# Side-chain requirements of a minibinder for a Helcococcus UbiC transcription regulator-associated domain

Exposed β-strand edges pose a double chemical problem: a partner must satisfy their backbone hydrogen bonds while accommodating the charged and nonpolar side chains beside them. The target here, a UbiC transcription regulator-associated domain-containing protein from Helcococcus, presents such a site to a 71-residue minibinder. All structures and binding effects described are computed, and none is measured.

Target sequence: MNKKYIRNIDDEKFWINFYKTNTVKLKNLEVSSQKGSKFTDRLFNCKNNQEIILLKYDILDRENKTISHNVFRLLKRNLNENIPNTNSLIKLLKFEDNFLNPVNLVERTLLCVYASDSECSSLNVNFGDQILLIKTKYYQNSEIILYKEEFTNLETFIFEDNYNEGISL

Starting binder sequence: MVVKAEIEPLGENDLKLRITLLKKSPFEITHRKSKLKETGIIVYSVTIKTPEFILTILKIGDKFSVSLKIF

Predicted structure:
């Protein structure tokens, strides 16, 4: 039986903490930019084809199997520093954590979707296989500053949520 | 069943939700967490939507509400 990991839905430090106790590594880091579209203009509540940064990467387990395929979108004007060009997963994750410092609302949606060509290549699944998509919208004062799509196999994680006081954003 | 949701009370103001994803049917699970600017109160919600049911858990400060709609 395949091993499953417990993952809290609201845990923004999940990968940083997972890195501490599991052998995982970064692969296929890609940073690019593109002109805004109607979709991204609506998403970021902006006008005039703002420049969008596209950040993509994979997280691999100790057996070099991709367990997470990630796609981030953000406005270039919101970057205070360059995205690290690095092979270090923890360095990239800490950059992301610092970028999200001003966030005051998180909306996360989990969906079962059919794998497209890019997810097939990254996750080593067949076209049309069902996979998990985790969409996260990170808000600062009613505006989205980061939109994350994370793709995984359906079986890798069991999700928990704890409604305890003291959980901070 | 597409999604198995297990709810465990942990005390008067605490709740644990465990979600196991099953294959072969569509589902949508939406989680929101925010802090109200004026009061500092945490607003927290989970909505689990499947073809068979919609389960919503809402927490505002110390207060829970749970609603379930079955189709």
């Amino acid at each position: 039986m395949n091993k499953k990991y417990i993952r809290n839905i609201d845990d923004e430090k999940f990968w940083i903490n997972f890195y501490k106790t599991n052998t995982v590594k970064l692969k296929n880091l890609e940073v690019s930019s593109q002109k805004g579209s109607k979709f991204t203009d609506r998403l970021f509540n902006c006008k005039n084809n703002q420049e969008i940064i596209l950040l993509k990467y994979d997280i691999l387990d100790r057996e070099n199997k991709t367990i997470s395929h990630n796609v981030f979108r953000l406005l270039k004007r919101n970057l205070n520093e360059n995205i690290p060009n690095t092979n270090s997963l923890i360095k990239l994750l800490k950059f992301e954590d610092n970028f999200l410092n001003p966030v005051n609302l998180v909306e996360r949606t989990l969906l079962c979707v059919y794998a497209s060509d890019s997810e097939c290549s990254s996750l080593n699944v067949n076209f049309g296989d069902q996979i998990l998509l985790i969409k996260t919208k990170y808000y600062q004062n009613s505006e989205i500053i980061l939109y994350k799509e994370e793709f995984t196999n359906l079986e890798t994680f069991i999700f928990e949520d704890n409604y305890n006081e003291g959980i901070s954003l | 069943m597409v999604v198995k949701a297990e709810i465990e009370p942990l005390g008067e103001n605490d709740l644990k939700l465990r979600i196991t994803l099953l294959k072969k049917s569509p589902f949508e699970i939406t989680h929101r967490k925010s802090k109200l600017k004026e009061t500092g109160i945490i607003v927290y919600s989970v909505t689990i939507k499947t073809p068979e049911f919609i389960l919503t858990i809402l927490k505002i400060g110390d207060k829970f509400s749970v609603s379930l709609k079955i189709f």

Each step alters the best design so far, initially the starting binder. Replacements are always in the binder.

1. The first step puts phenylalanine in place of Arg18, which touches target Ile158 and pairs with Glu160, and isoleucine in place of Lys59, which hydrogen-bonds to the backbone of target Tyr163. The resulting variant is predicted to bind far more loosely than the start. No reliable pose emerges; losing either polar interaction could be responsible.

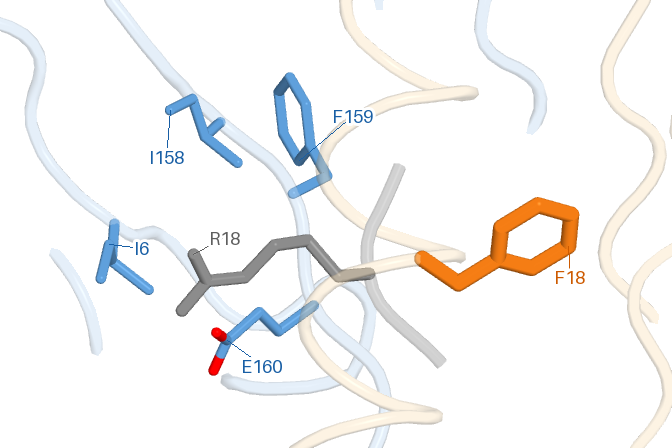
Phenylalanine (orange) in place of Arg18 (gray), overlaid on the earlier pose, with target Ile6, Ile158, Phe159 and Glu160 (blue). Only one of the repeated predictions is pictured each time, with dashes for its possible hydrogen bonds; some don't hold up in repeat predictions, and the text doesn't count them.

2. Proline goes in place of Asp14, which rests against target Asn164, and alanine in place of Leu21, which meets target Leu132. Together they are a predicted setback for binding. The binder's placement is uncertain, but proline may distort its strand, and alanine may fall short of Leu132.

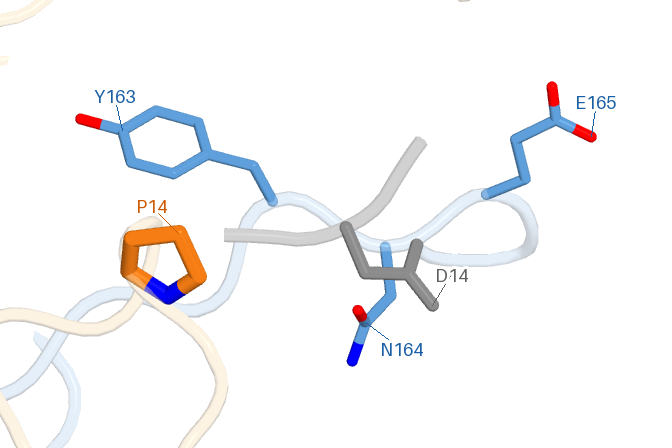
Proline in place of Asp14, overlaid on the earlier pose, with target Tyr163, Asn164 and Glu165.

3. Lysine stands in place of Tyr44, which hydrogen-bonds to target Asp161 and touches Tyr163. The computed effect is strongly favorable, and this becomes the best design so far. Lysine forms salt bridges with target Asp10 and Asp161, bonds to the Asn162 backbone and lies against Tyr163 and Ile167, while binder Lys35 and Val46 gain hydrogen bonds. A positive charge between two carboxylates probably suits this site better than a neutral phenol.

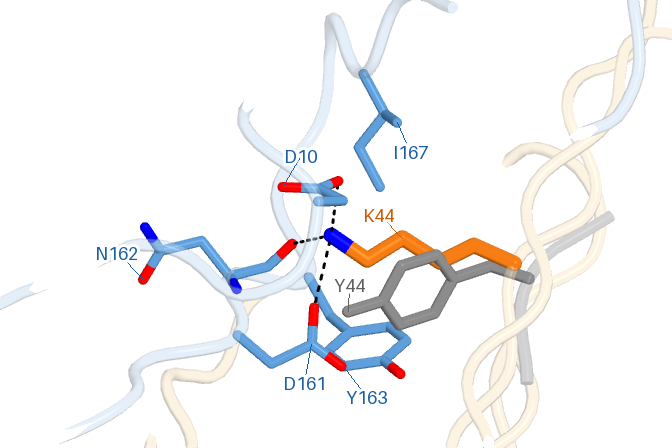
Lysine in place of Tyr44, with target Asp10, Asp161, Asn162, Tyr163 and Ile167.

4. This step puts leucine in place of Ile19, which touches target Phe159 and pairs with its backbone. If the replacement is applied, binding is expected to go down. The contacts are unchanged and do not explain why, although β-branched isoleucine generally favors strands more than leucine does.

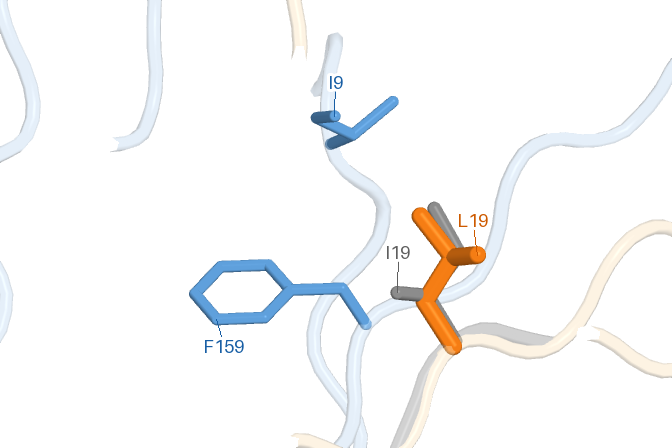
Leucine in place of Ile19, with target Ile9 and Phe159.

5. Arginine goes in place of Lys24, a loop residue touching target Gln130 and Leu154, and alanine in place of Ile42, which contacts target Ile167 and Leu169. Predicted affinity is lower than for the best design so far. Arginine gains a salt bridge to target Glu155, but a backbone hydrogen bond to Gln130 disappears, and alanine misses Leu169. Either loss may outweigh the new ion pair.

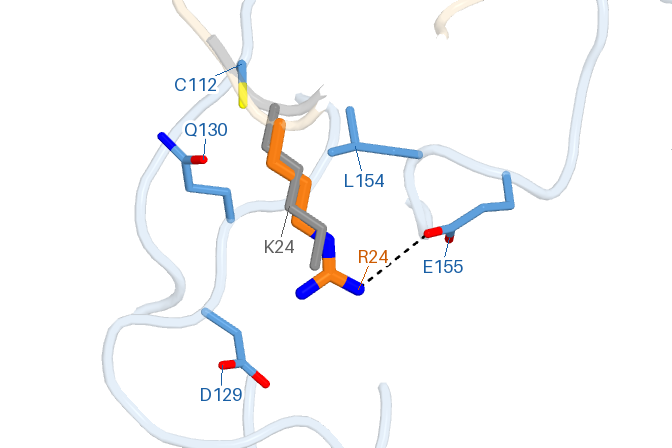
Arginine in place of Lys24, with target Cys112, Asp129, Gln130, Leu154 and Glu155.

6. Histidine in place of Leu17, a backbone partner of target Asp161, accompanies asparagine in place of Leu21, the neighbor of target Leu132. The result is modelled as a much looser binder. Histidine preserves the pairing, but both Asn21 and binder Phe27 are out of contact with Leu132. A disrupted nonpolar cluster is a plausible cause, though histidine may contribute.

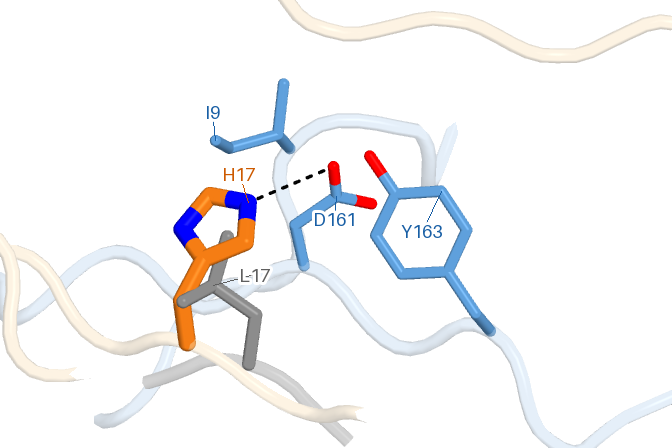
Histidine in place of Leu17, with target Ile9, Asp161 and Tyr163.

7. Glutamine goes in place of Lys33, which forms a salt bridge with target Asp10, bonds to the Val106 and Ser168 backbones and touches Leu169. In this binder it is a large predicted setback. Only the backbone pairing with Val106 survives at this position, suggesting that lysine's charge and reach both matter.

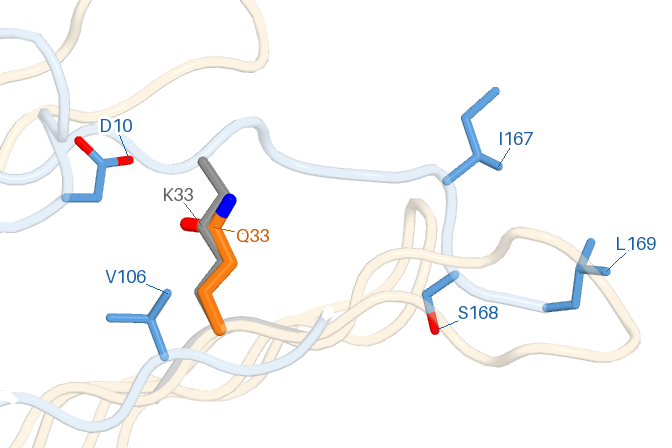
Glutamine in place of Lys33, with target Asp10, Val106, Ile167, Ser168 and Leu169.

8. Proline in place of Leu15 is combined with histidine in place of Ile57. Both original residues lie against target Tyr163, and Leu15 also pairs with its backbone. The computed effect is strongly unfavorable, with no dependable pose. Proline lacks an amide hydrogen and probably interrupts strand pairing, although its effect cannot be separated from histidine's.

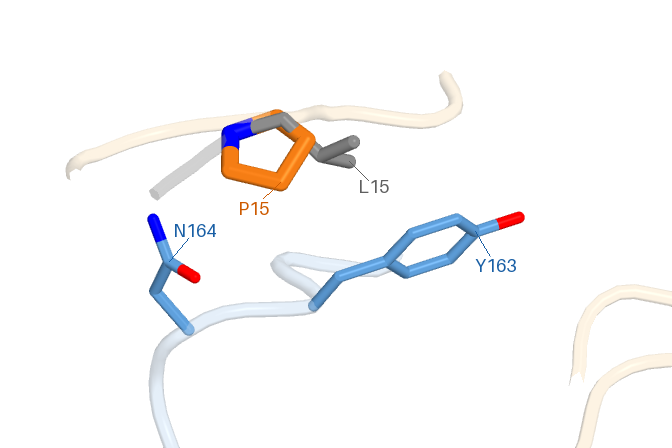
Proline in place of Leu15, overlaid on the earlier pose, with target Tyr163 and Asn164.

9. This step puts phenylalanine in place of Leu21, beside target Leu132, and arginine in place of Lys24, beside target Gln130 and Leu154. With both applied, binding is predicted to fall. Phenylalanine additionally reaches target Leu154 and Phe159, while arginine again exchanges the Gln130 hydrogen bond for a Glu155 salt bridge. That exchange may be costly, or the ring may crowd the site.

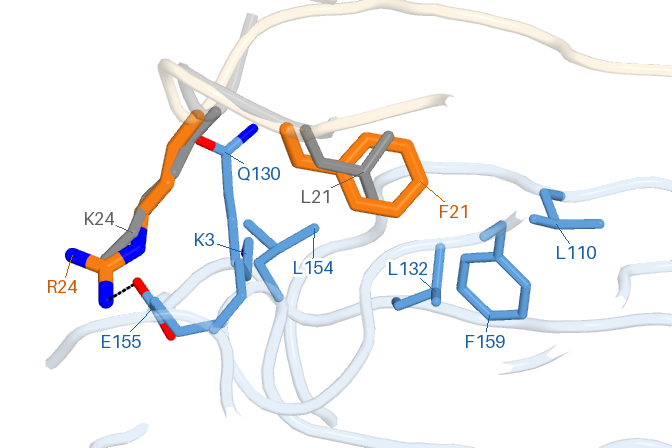
Phenylalanine in place of Leu21 and arginine in place of Lys24, with target Leu110, Gln130, Leu132, Leu154, Glu155 and Phe159.

10. Serine goes in place of Asp14, which touches target Asn164 and bonds to the Glu165 backbone, and glutamate in place of Ser34, which contacts target Leu105. Predicted affinity is higher, and both replacements carry forward. Serine only grazes the target, and glutamate retains the Leu105 contact. Removing a negative charge near Glu165 may help, but neither replacement is tested alone.

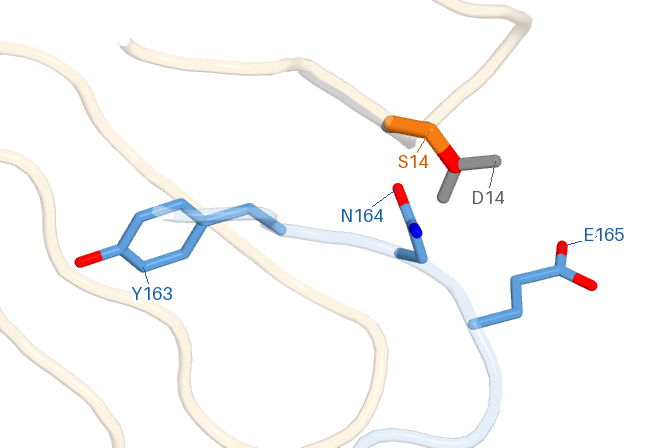
Serine in place of Asp14, with target Tyr163, Asn164 and Glu165.

11. Under evaluation next is serine in place of Glu28, a strand residue resting on target Thr109. The variant is predicted to bind about as tightly as the best design so far, which is retained. Serine merely brushes target Leu110 and Leu111, so the glutamate side chain probably contributes little.

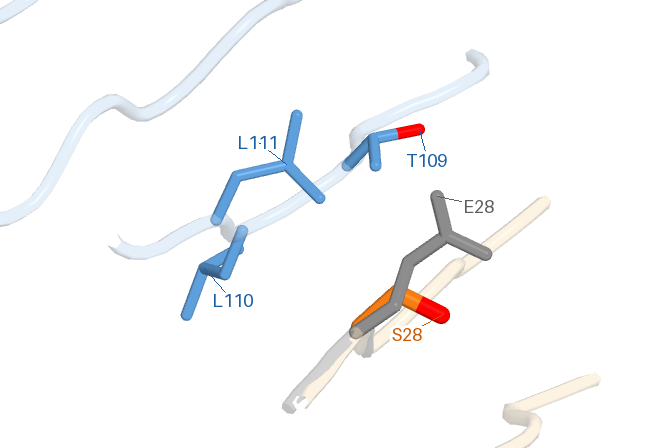
Serine in place of Glu28, with target Thr109, Leu110 and Leu111.

12. Histidine goes in place of Ile19, the partner of target Phe159, and tyrosine in place of Arg32, which touches target Leu105 and forms a salt bridge with Glu107. Together they are a major setback for modelled binding. Histidine keeps the Phe159 contacts, whereas tyrosine keeps only Leu105. The lost ion pair and added polarity beside Phe159 may both contribute.

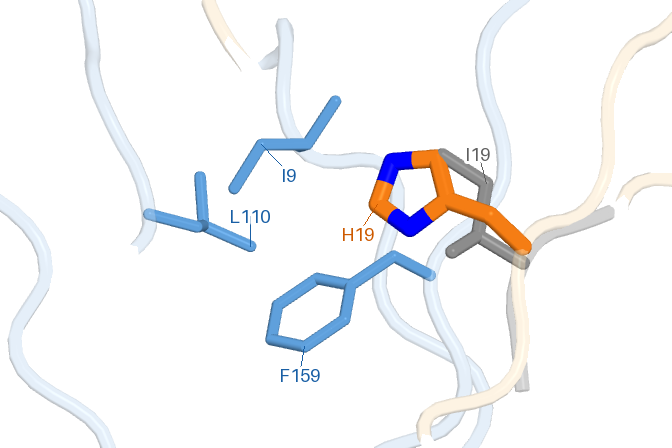
Histidine in place of Ile19, with target Ile9, Leu110 and Phe159.

13. Lysine in place of Thr30, which touches target Thr109, accompanies glutamate in place of Lys63, which has no persistent target contact. There is essentially no predicted effect, and neither is kept. Lys30 skims target Arg108 and Thr109 while Glu63 stays clear, suggesting that both positions are peripheral.

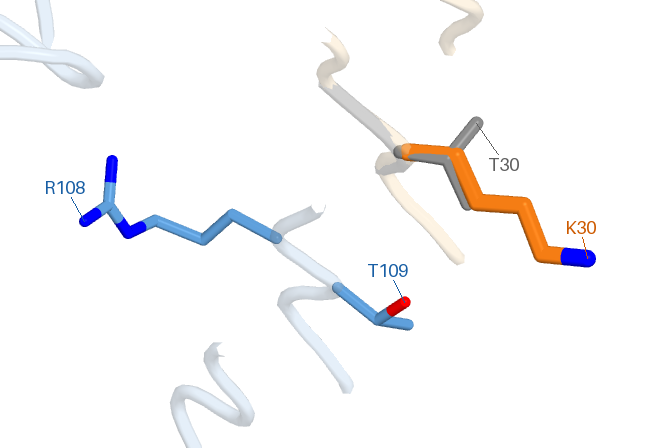
Lysine in place of Thr30, with target Arg108 and Thr109.

14. Tryptophan goes in place of Thr20, which scarcely reaches target Ile158, and arginine in place of Lys44, which bridges target Asp10 and Asp161. If both are applied, binding is expected to decline. Tryptophan settles against Ile158, and arginine retains both salt bridges but loses target Ile167. Binder Lys33 also loses its bond to target Ser168, so added bulk may disturb the fit, though the responsible replacement is unclear.

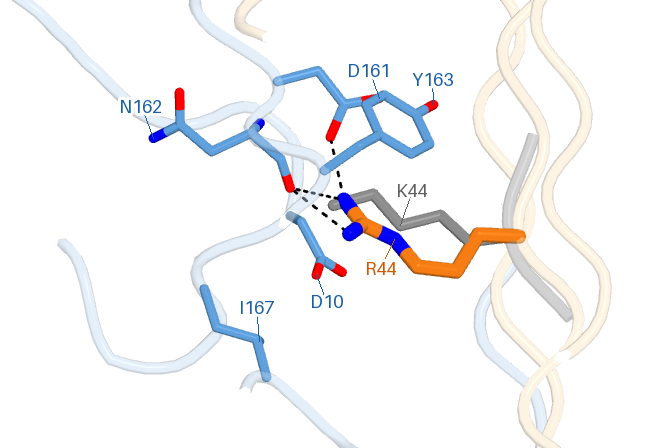
Arginine in place of Lys44, with target Asp10, Asp161, Asn162, Tyr163 and Ile167.

15. This step puts glycine in place of Ser25, in a loop, and leucine in place of Phe64, in a strand; neither original residue consistently touches the target. Computed affinity is higher, and both are kept. Leucine contacts target Tyr163, glycine lightly approaches target Cys112 and Gln130, and binder Phe27 gains target Leu110. Better nonpolar packing, a more accommodating loop, or both could explain the gain.

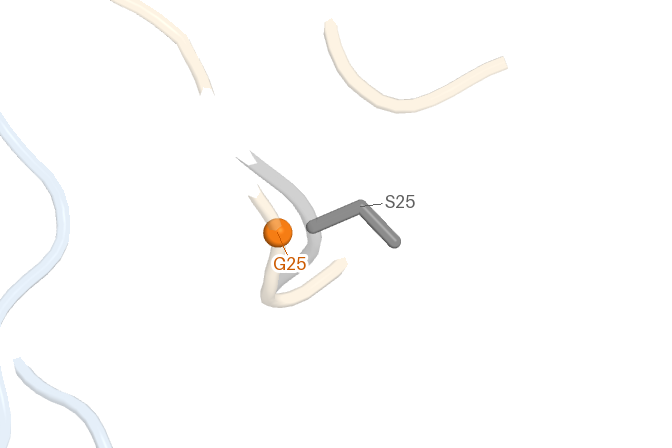
Glycine in place of Ser25, with no target residue near enough to draw.

16. Tyrosine goes in place of Ile29, which lies against target Leu110 and pairs with its backbone. The resulting binder is predicted to be far looser than the best design so far. Tyrosine keeps those contacts, reaches target Ile9 and hydrogen-bonds to Asp161, but binder Phe27, His31 and Val46 each lose an interaction. The larger ring probably displaces its neighbors.

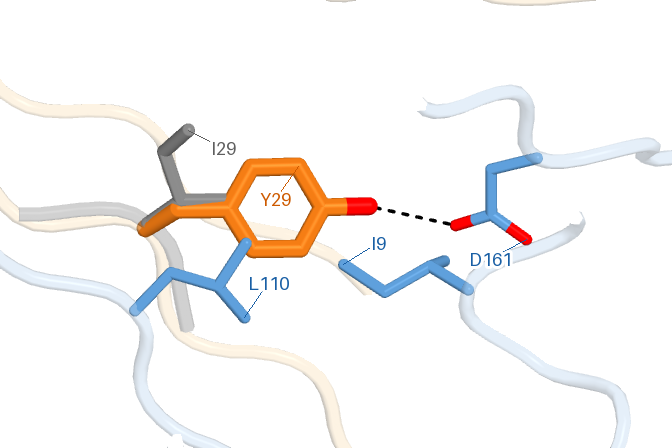
Tyrosine in place of Ile29, with target Ile9, Leu110 and Asp161.

The best design overall comes from step 15. It differs from the start by Ser14, Gly25, Glu34, Lys44 and Leu64, and is predicted to bind far better, with a confidently modelled interface.

Final binder sequence: MVVKAEIEPLGENSLKLRITLLKKGPFEITHRKEKLKETGIIVKSVTIKTPEFILTILKIGDKLSVSLKIF

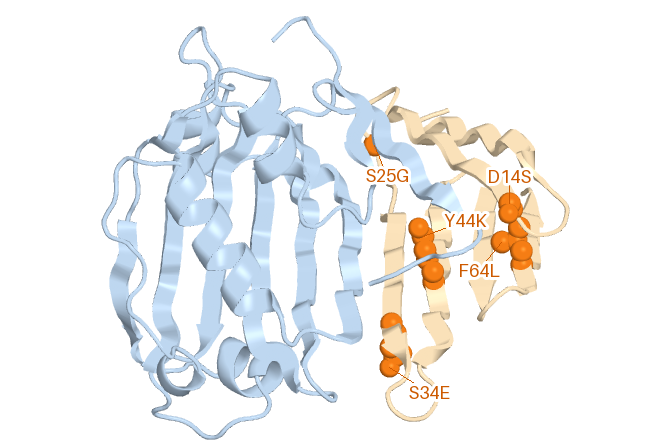
The final complex, with the target pale blue, the binder pale orange and side chains that differ from the start as orange spheres.

The predictions favor a binder that pairs with two target strands: Leu15, Leu17 and Ile19 run along target Tyr163, Asp161 and Phe159, while Ile29, His31, Lys33 and Lys35 run along target Leu110, Arg108, Val106 and Asn104. Single replacements most clearly support lysine at binder positions 33 and 44, facing the target's aspartates, and isoleucine at 19 and 29.

Paired replacements and modelled contacts more tentatively favor binder Arg18 and Arg32 opposite target glutamates, binder Leu21 and Phe27 against target Leu132, and aliphatic side chains at binder positions 15, 57 and 64 around target Tyr163. Binder positions 28, 30 and 63 appear tolerant. The predictions argue against proline in the pairing strand, polar residues at nonpolar contacts, possibly an acid at position 14, and larger side chains that gain contacts at their neighbors' expense.